# Mutating a minibinder against a GreA/GreB C-terminal domain-containing protein

The target is a transcription elongation factor GreA/GreB C-terminal domain-containing protein from Myxococcota.

Target sequence: MSKAFTKEDDAAGFSAPSSTLAIPPGPFRITATGARLAAENDDPRVREAFARAEPLEPVVRPERAALGVTVRVRSNNRDEERAYRLVSPEELVLLGTVRPTAIASVEGPIGRALLGACVGDVREVMLPRGREELEVIALEGESVDTTSP

Starting binder sequence: SRREEALKSFKEAAKVVNPYDAKPFYELAEVAESKEEIKKIKEEFLKVLNEKQRKVVEKFLSVIKEEEREFILKNAGNQERVIASLLVKLAQQ

Predicted starting complex, target first:
């Protein structure tokens, strides 16, 4: 339907340049939470992209920050706690406008700094307002199906 | 109409801005807590653009009004969603 990713850019080979593409054509991973959000989405563009996604298994009791994990941090500069749910870059693009929450892709500045961290680690992140140190104070797993409605 | 002119201006910006270059700024904008942080994100984003890209983006940012933001978001294509979300946030006063 859309022709946004197929152009004269195939002159050098089989691959198209990525200048306008947001989501790669092949299957991509999505967190279990993201998959549930995509399934609830009324936008047919989200549902179409979701058909190409491979949902990851839920991360229930995480020991390290990973895709699907919510990382609770405390900024040494601001004495405030924040939570970031780690997602893939494709999930960010797919769901960013439909559920804008405190999310961070693992390739973005916050997610890159937190990926792999354990509780108690201090991670440095470069923000537009300056360099901050984030202490990981908790790792929260993804919810799984429950008996609640 | 004004909404259609804003959308047309957005589509011009979406043609020239690479969504993978926009992603980190979108992520920062989603967690920003103040207008000052949004202003800083805007300044840094504009710095990574070349002159042609910057002119088109700045034109869109200057013409969009608050009432048109939802229209832009609803009419952004799948490949344009990150750019639409970022630019609408950067246009906030």
């Amino acid at each position: 339907m859309s022709k946004a990713f197929t152009k004269e850019d195939d002159a050098a080979g089989f691959s198209a340049p990525s200048s306008t593409l947001a989501i790669p054509p092949g299957p991509f991973r999505i967190t279990a939470t993201g998959a549930r959000l995509a399934a609830e989405n009324d936008d047919p563009r989200v549902r179409e992209a979701f058909a190409r996604a491979e949902p990851l298994e839920p991360v229930v009791r995480p020991e390290r920050a990973a895709l699907g994990v919510t990382v609770r941090v405390r900024s040494n500069n601001r004495d405030e706690e924040r939570a970031y749910r780690l997602v893939s870059p494709e999930e960010l693009v797919l769901l960013g406008t439909v559920r804008p929450t405190a999310i961070a892709s693992v390739e973005g500045p916050i997610g890159r700094a937190l990926l792999g961290a354990c509780v108690g680690d201090v991670r440095e992140v470069m923000l537009p307002r300056g360099r901050e140190e984030l202490e990981v104070i908790a790792l929260e797993g993804e919810s799984v199906d429950t008996t609640s409605p | 109409s004004r909404r259609e002119e804003a959308l047309k201006s957005f589509k011009e910006a979406a043609k020239v801005v690479n969504p993978y270059d926009a992603k980190p700024f979108y992520e920062l904008a989603e967690v920003a807590e103040s207008k000052e942080e949004i202003k800083k994100i805007k300044e840094e984003f504009l710095k990574v653009l070349n002159e042609k890209q910057r002119k088109v983006v700045e034109k869109f940012l200057s013409v969009i009004k608050e009432e048109e933001r939802e229209f832009i978001l609803k009419n952004a294509g799948n490949q344009e969603r990150v750019i639409a979300s970022l630019l609408v946030k950067l246009a906030q006063q």

All structures and binding effects described here come from computational prediction, and none is a laboratory measurement.

## I41E

Binder I41, in helix 3, rests against P128 in a target loop. The modeled complex suggests that I41E loosens binding relative to the starting design, the initial baseline. The variant has no reliable placement on the target. A carboxylate is probably a poor partner for the nonpolar proline ring.

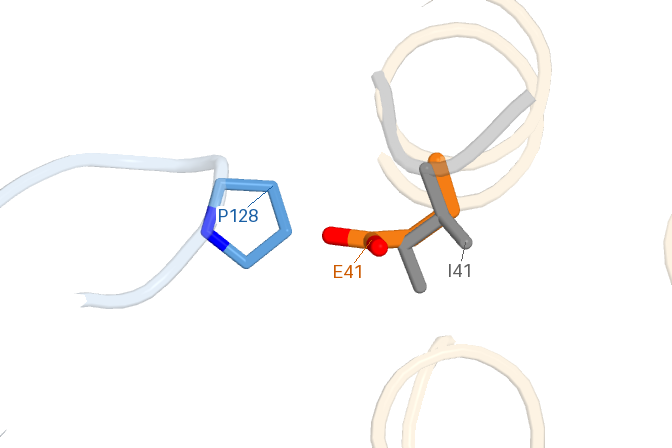
I41E near target P128, overlaid on the earlier design's pose, with the old side chain gray, the new one orange and target residues blue. Only one of the repeated predictions is pictured each time, with dashes for its possible hydrogen bonds; a bond that most other predictions lack is treated as absent in the text.

## I41V

This mutation shortens the same binder isoleucine on target P128 by one carbon. Its predicted effect is to improve binding over the baseline. V41 keeps the proline contact, so the contacts alone do not explain the gain, though a smaller nonpolar group may fit more comfortably. I41V becomes the baseline.

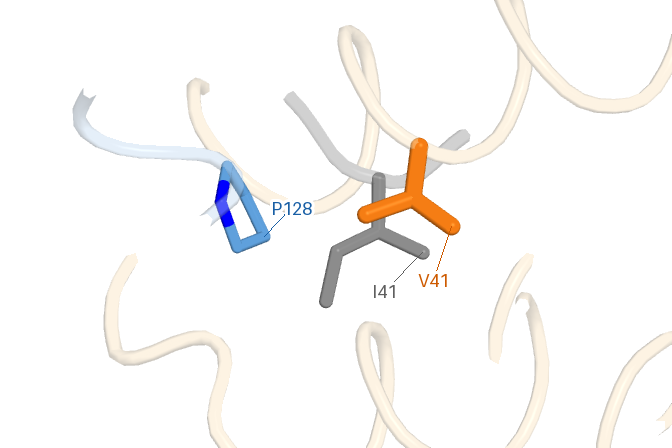
I41V beside target P128.

## E33Q

Binder E33 sits in a loop and forms salt bridges with target R78 and R82, close to the like-charged target E80. If E33Q is introduced, the predicted verdict for binding is severe impairment, and no dependable binding mode emerges. Glutamine keeps the shape but drops the charge, so attraction to the arginines likely outweighs any repulsion from E80. The baseline stands.

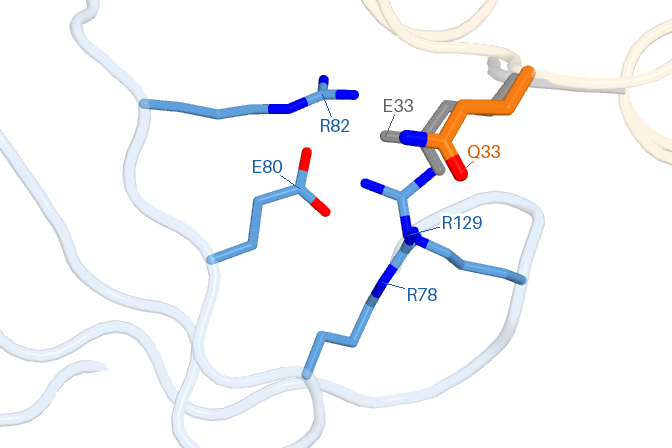
E33Q overlaid on the earlier design's pose, with target R78, E80, R82 and R129.

## N18Q + L28F

Binder loop residue N18 grazes target T20, while L28 in helix 2 nestles against target P109, L127 and P128. With N18Q + L28F, computed binding comes out far weaker than for the baseline, and the binder's placement is uncertain. Phenylalanine may be too bulky for the leucine's nonpolar niche, but the mutations cannot be judged separately. Neither is kept.

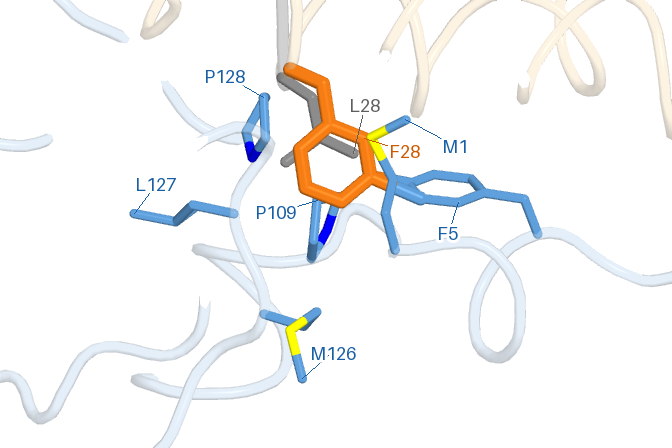
L28F with target M1, F5, P109, M126, L127 and P128.

## G77W + S85Y

Binder G77, in a loop, lightly contacts target R45, and S85 in helix 6 brushes target T97. The model suggests that G77W + S85Y loosens binding versus the baseline. It finds no convincing arrangement for the complex. Either aromatic ring could crowd a spot previously held by a very small residue, and the pair is dropped.

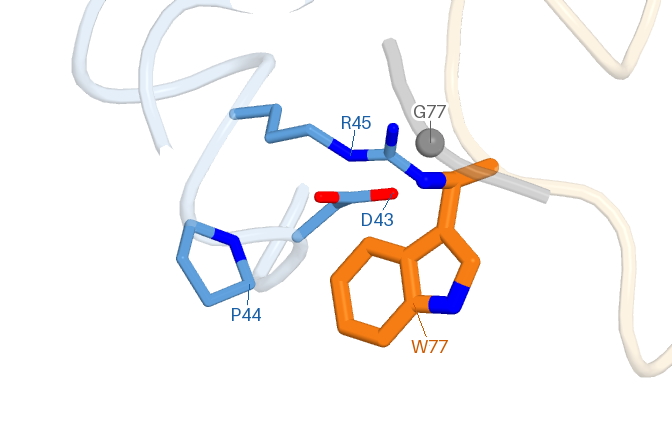
G77W with target D43, P44 and R45.

## N78K

Binder N78, in helix 6, hydrogen-bonds to the backbone of target R45 and lies against R45 and L94. The expected effect of N78K is to reduce binding relative to the baseline. The variant does not dock reliably. Lysine probably cannot reproduce the short amide's hydrogen bond, and it brings positive charge toward an arginine. N78 stays.

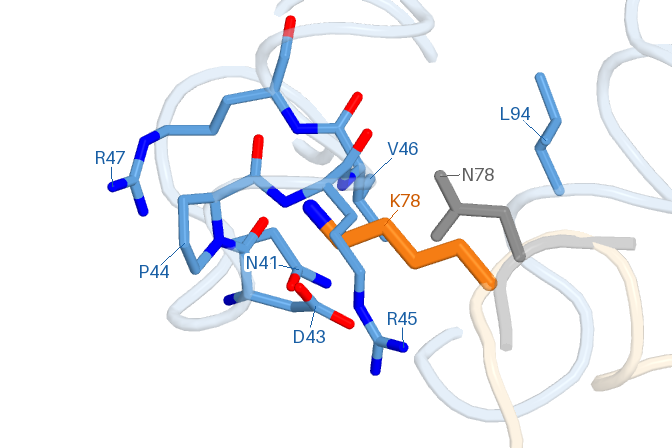
N78K overlaid on the earlier design's pose, with target N41, D43, P44, R45, V46, R47 and L94.

## K15I + N18F

Binder K15, in helix 1, has no persistent target partner, and N18 only skims target T20. If K15I + N18F is introduced, the modeled verdict is a large impairment of binding, with no trustworthy complex. The sparse original contacts do not explain this, although either hydrophobic replacement might be poorly suited to an exposed position. The baseline is unchanged.

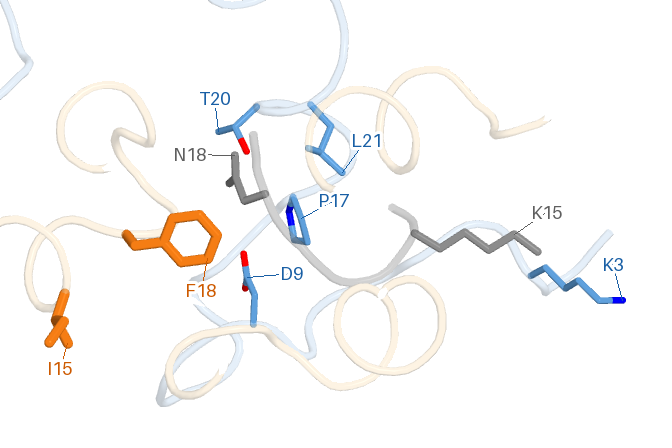
K15I + N18F overlaid on the earlier design's pose, with target K3, D9, P17, T20 and L21.

## D21Y

Binder D21 lies early in helix 2 and makes no lasting contact with the target. With D21Y, predicted binding comes out weaker than for the baseline, and the docking is unresolved. No lost contact accounts for this. Aspartate often stabilizes the first turn of a helix, so the cost may arise within the binder. D21 is retained.

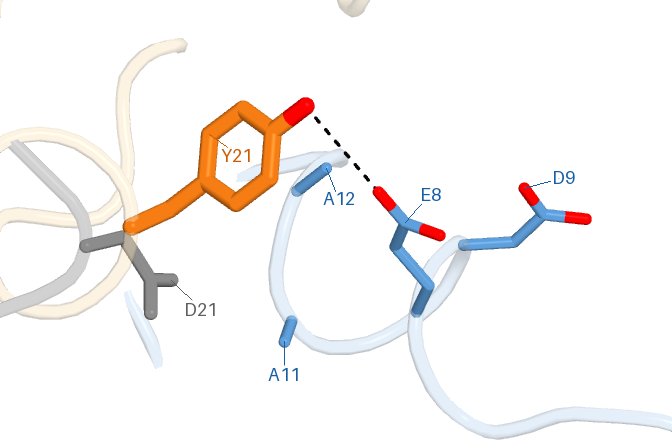
D21Y with target E8, D9, A11 and A12.

## N18D

This mutation turns the amide of binder N18, at the edge of target T20, into a carboxylate. The modeled complex suggests that N18D loosens binding versus the baseline, leaving the binder without a well-defined position. So light a contact explains little. Every variant replacing N18 so far fares worse, perhaps because asparagine shapes the loop before helix 2, but only this one isolates the position. N18 stays.

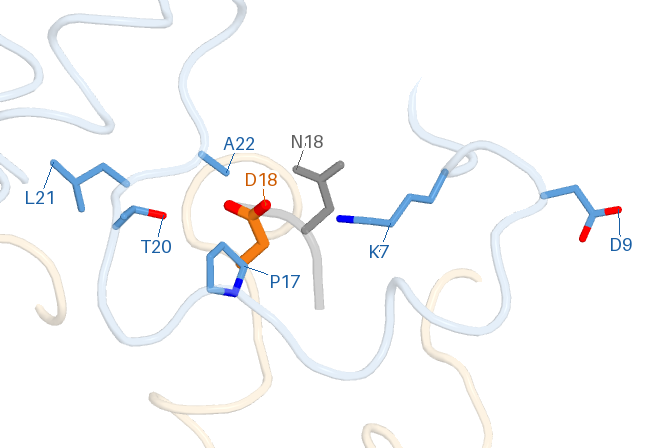
N18D with target K7, D9, P17, T20, L21 and A22.

## E33N + Q79G

Binder E33 pairs with target R78 and R82, and Q79 in helix 6 leans on target L21 and A22. What E33N + Q79G does to predicted binding is reduce it sharply from the baseline. No credible bound arrangement appears. Losing the charge at 33 could suffice, as E33Q suggests, while glycine also removes a contacting side chain and may destabilize its helix. Neither is adopted.

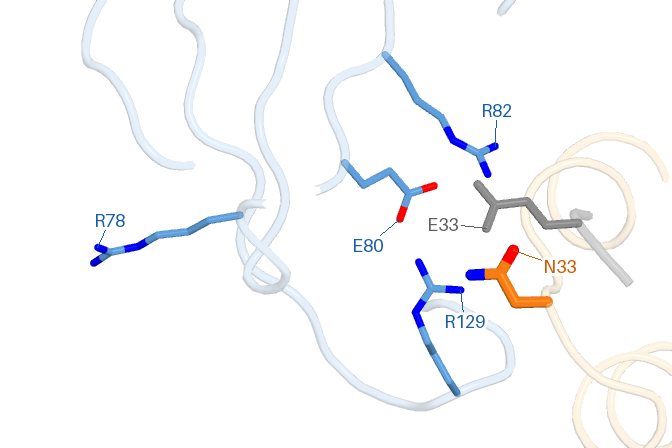
E33N with target R78, E80, R82 and R129.

## E37F

Binder E37, in helix 3, lies against target P128 and R129 and forms a salt bridge with the latter. If E37F is introduced, the computed verdict is major impairment of binding against the baseline. The model cannot place this variant with confidence. Phenylalanine could in principle cover a proline, but it gives up the charge pairing that this site appears to favor. E37 remains.

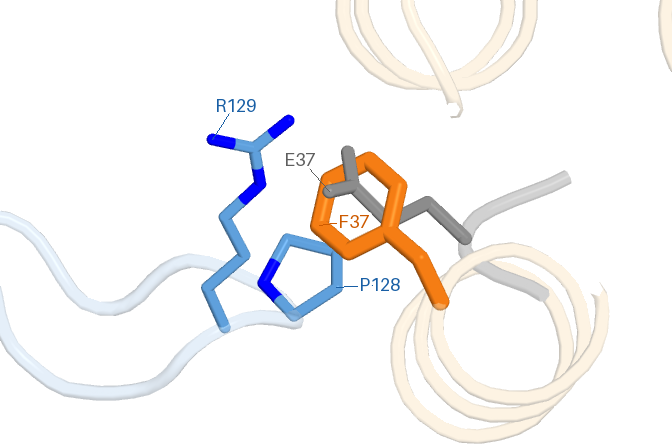
E37F with target P128 and R129.

## E27V

Binder E27, in helix 2, contacts target L92 and A104 and hydrogen-bonds to both the backbone and side chain of target strand residue S105. With E27V, modeled binding comes out much weaker than for the baseline, and the complex is poorly defined. Valine is short and has no side-chain hydrogen-bonding group, so it likely leaves the strand unpartnered. It is not carried forward.

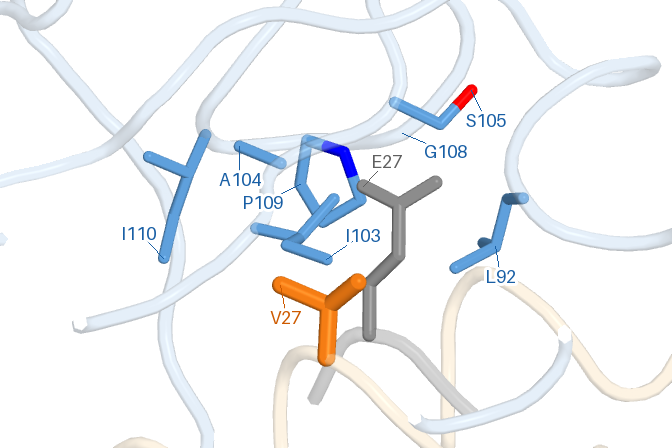
E27V with target L92, I103, A104, S105, G108, P109 and I110.

## K23A + G77L

Binder K23, in helix 2, rests on P89 and L92 of a target helix, and G77 just reaches target R45. The modeled complex suggests that K23A + G77L greatly tightens binding versus the baseline.

The new side chains make only glancing contacts, A23 with target L92 and V93, and L77 with target R45. Elsewhere, binder E33 gains a salt bridge with target R129, binder N78 meets target V46, and binder V82 settles on target L92. Binder P24 leaves target P109, and binder E27 loses its hydrogen bond to the target S105 side chain while keeping the backbone one. The binder seems to reseat itself, perhaps because trimming the lysine makes room or leucine stiffens the loop. Neither mutation can be credited alone, and both join I41V in the baseline.

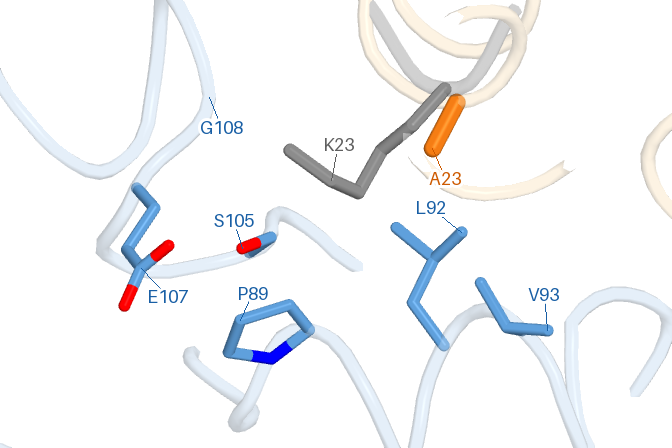
K23A with target P89, L92, V93, S105, E107 and G108.

## A32K

Binder loop residue A32 sits at the fringe of target P128 and R129. The predicted effect of A32K is to reduce binding greatly from the new baseline, with no reliable docking. A long, positive side chain may crowd this spot and repel the arginine that binder E33 and E37 engage. A32 stays.

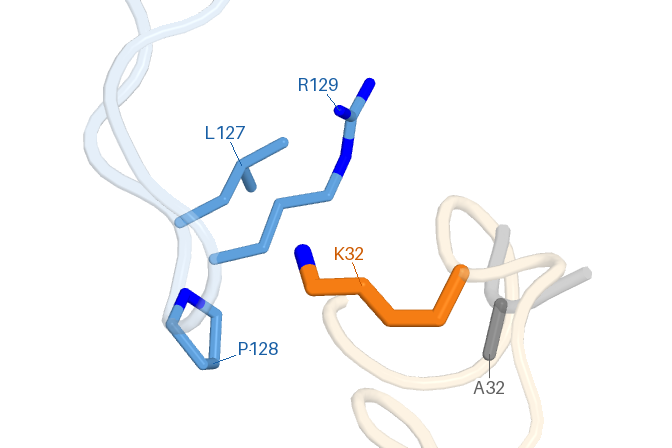
A32K with target L127, P128 and R129.

## E27Q

In the current baseline, binder E27 touches target L92 and A104 and hydrogen-bonds to the target S105 backbone. If E27Q is introduced, the predicted verdict for binding is substantial impairment. Q27 preserves those interactions and also presses against S105, but binder V82 loses target L92 and V93. The local contacts hardly explain the drop. A carboxylate may be the stronger hydrogen-bond acceptor here, holding the binder in a better orientation. The baseline keeps E27.

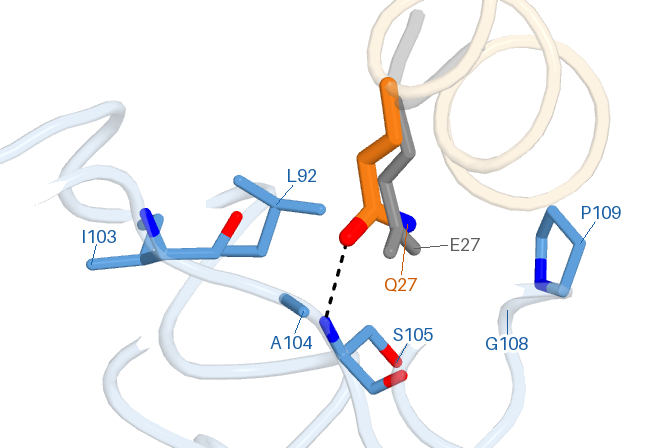
E27Q with target L92, I103, A104, S105, G108 and P109.

## E27N

Here a shorter amide replaces the binder glutamate that reaches past target L92 and A104 to the S105 backbone. With E27N, expected binding comes out far weaker than for the baseline. N27 gives up those contacts and hydrogen-bonds to the backbone of target I103 instead. Binder V31 gains target R82, while binder V82 loses target L92. Taken with valine and glutamine, this suggests a need for negative charge, and possibly for glutamate's reach. E27N is discarded.

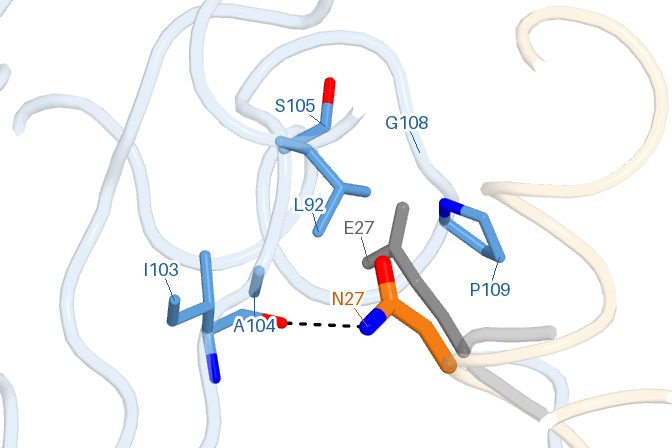
E27N with target L92, I103, A104, S105, G108 and P109.

## P19L + Y20H

Early in helix 2, binder P19 contacts target A22 and V93. Binder Y20 hydrogen-bonds to the target A22 backbone and spreads across target A22, P89, E90 and V93. The model suggests that P19L + Y20H loosens binding versus the baseline. L19 retains only V93, and H20 has no sustained target contact. Losing tyrosine's broad footprint is a plausible cause, though removing proline could also disturb the helix start. Neither mutation is kept.

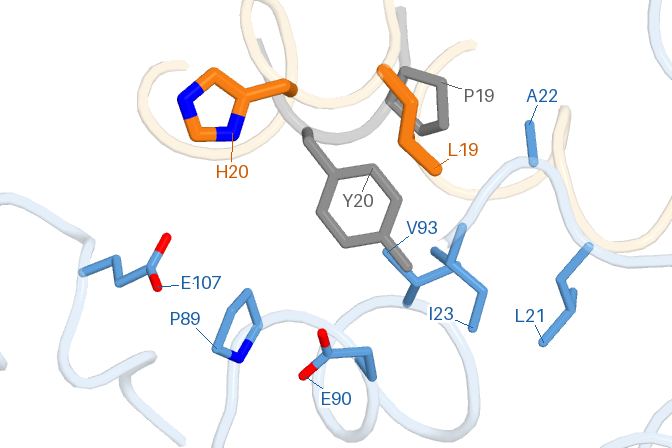
P19L + Y20H with target L21, A22, I23, P89, E90, V93 and E107.

## The resulting design and the target's preferences

The best design carries K23A + I41V + G77L. It has a confidently modeled interface and is predicted to bind far better than the starting binder.

Final binder sequence: SRREEALKSFKEAAKVVNPYDAAPFYELAEVAESKEEIKKVKEEFLKVLNEKQRKVVEKFLSVIKEEEREFILKNALNQERVIASLLVKLAQQ

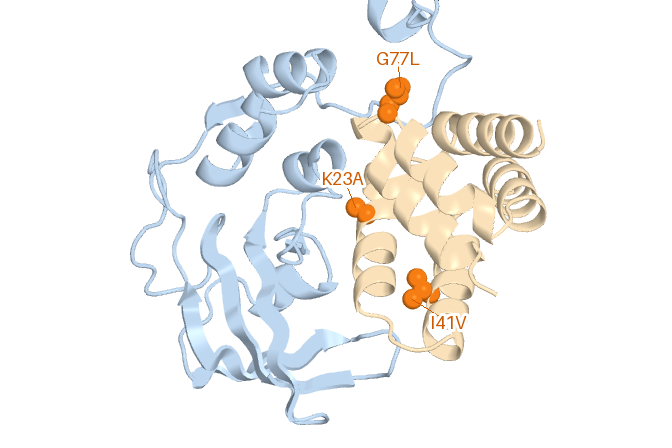
The whole final complex, with the target pale blue, the binder pale orange and side chains that differ from the start as orange spheres.

The predictions favor acidic binder residues facing the target's arginines: E33 against R78, R82 and R129, and E37 against R129. They also favor glutamate at binder position 27, bonded to the target S105 backbone, where even glutamine falls well short.

Around target P128, the preference is for modest nonpolar side chains, with binder V41 favored over isoleucine, alongside L28, V31 and A32. Binder P19 and Y20 cover target A22 and V93. Binder N78 supplies a compact amide that, in the final complex, hydrogen-bonds to target D43 and touches target V46. Binder A23 and L77 are supported only as a pair. Further contacts, untested by mutation, include binder Y26 with target L92 and G96, binder E30 with target R99, and binder V82 with target L92 and V93.

The predictions argue against removing the charge at binder positions 27, 33 or 37, placing lysine at 32 or 78, or putting glutamate at 41. Every variant that introduces an aromatic residue fares worse, though most also carry another mutation. Even binder N18 and D21, which have little or no target contact, resist the replacements tried, so the models favor leaving them in place.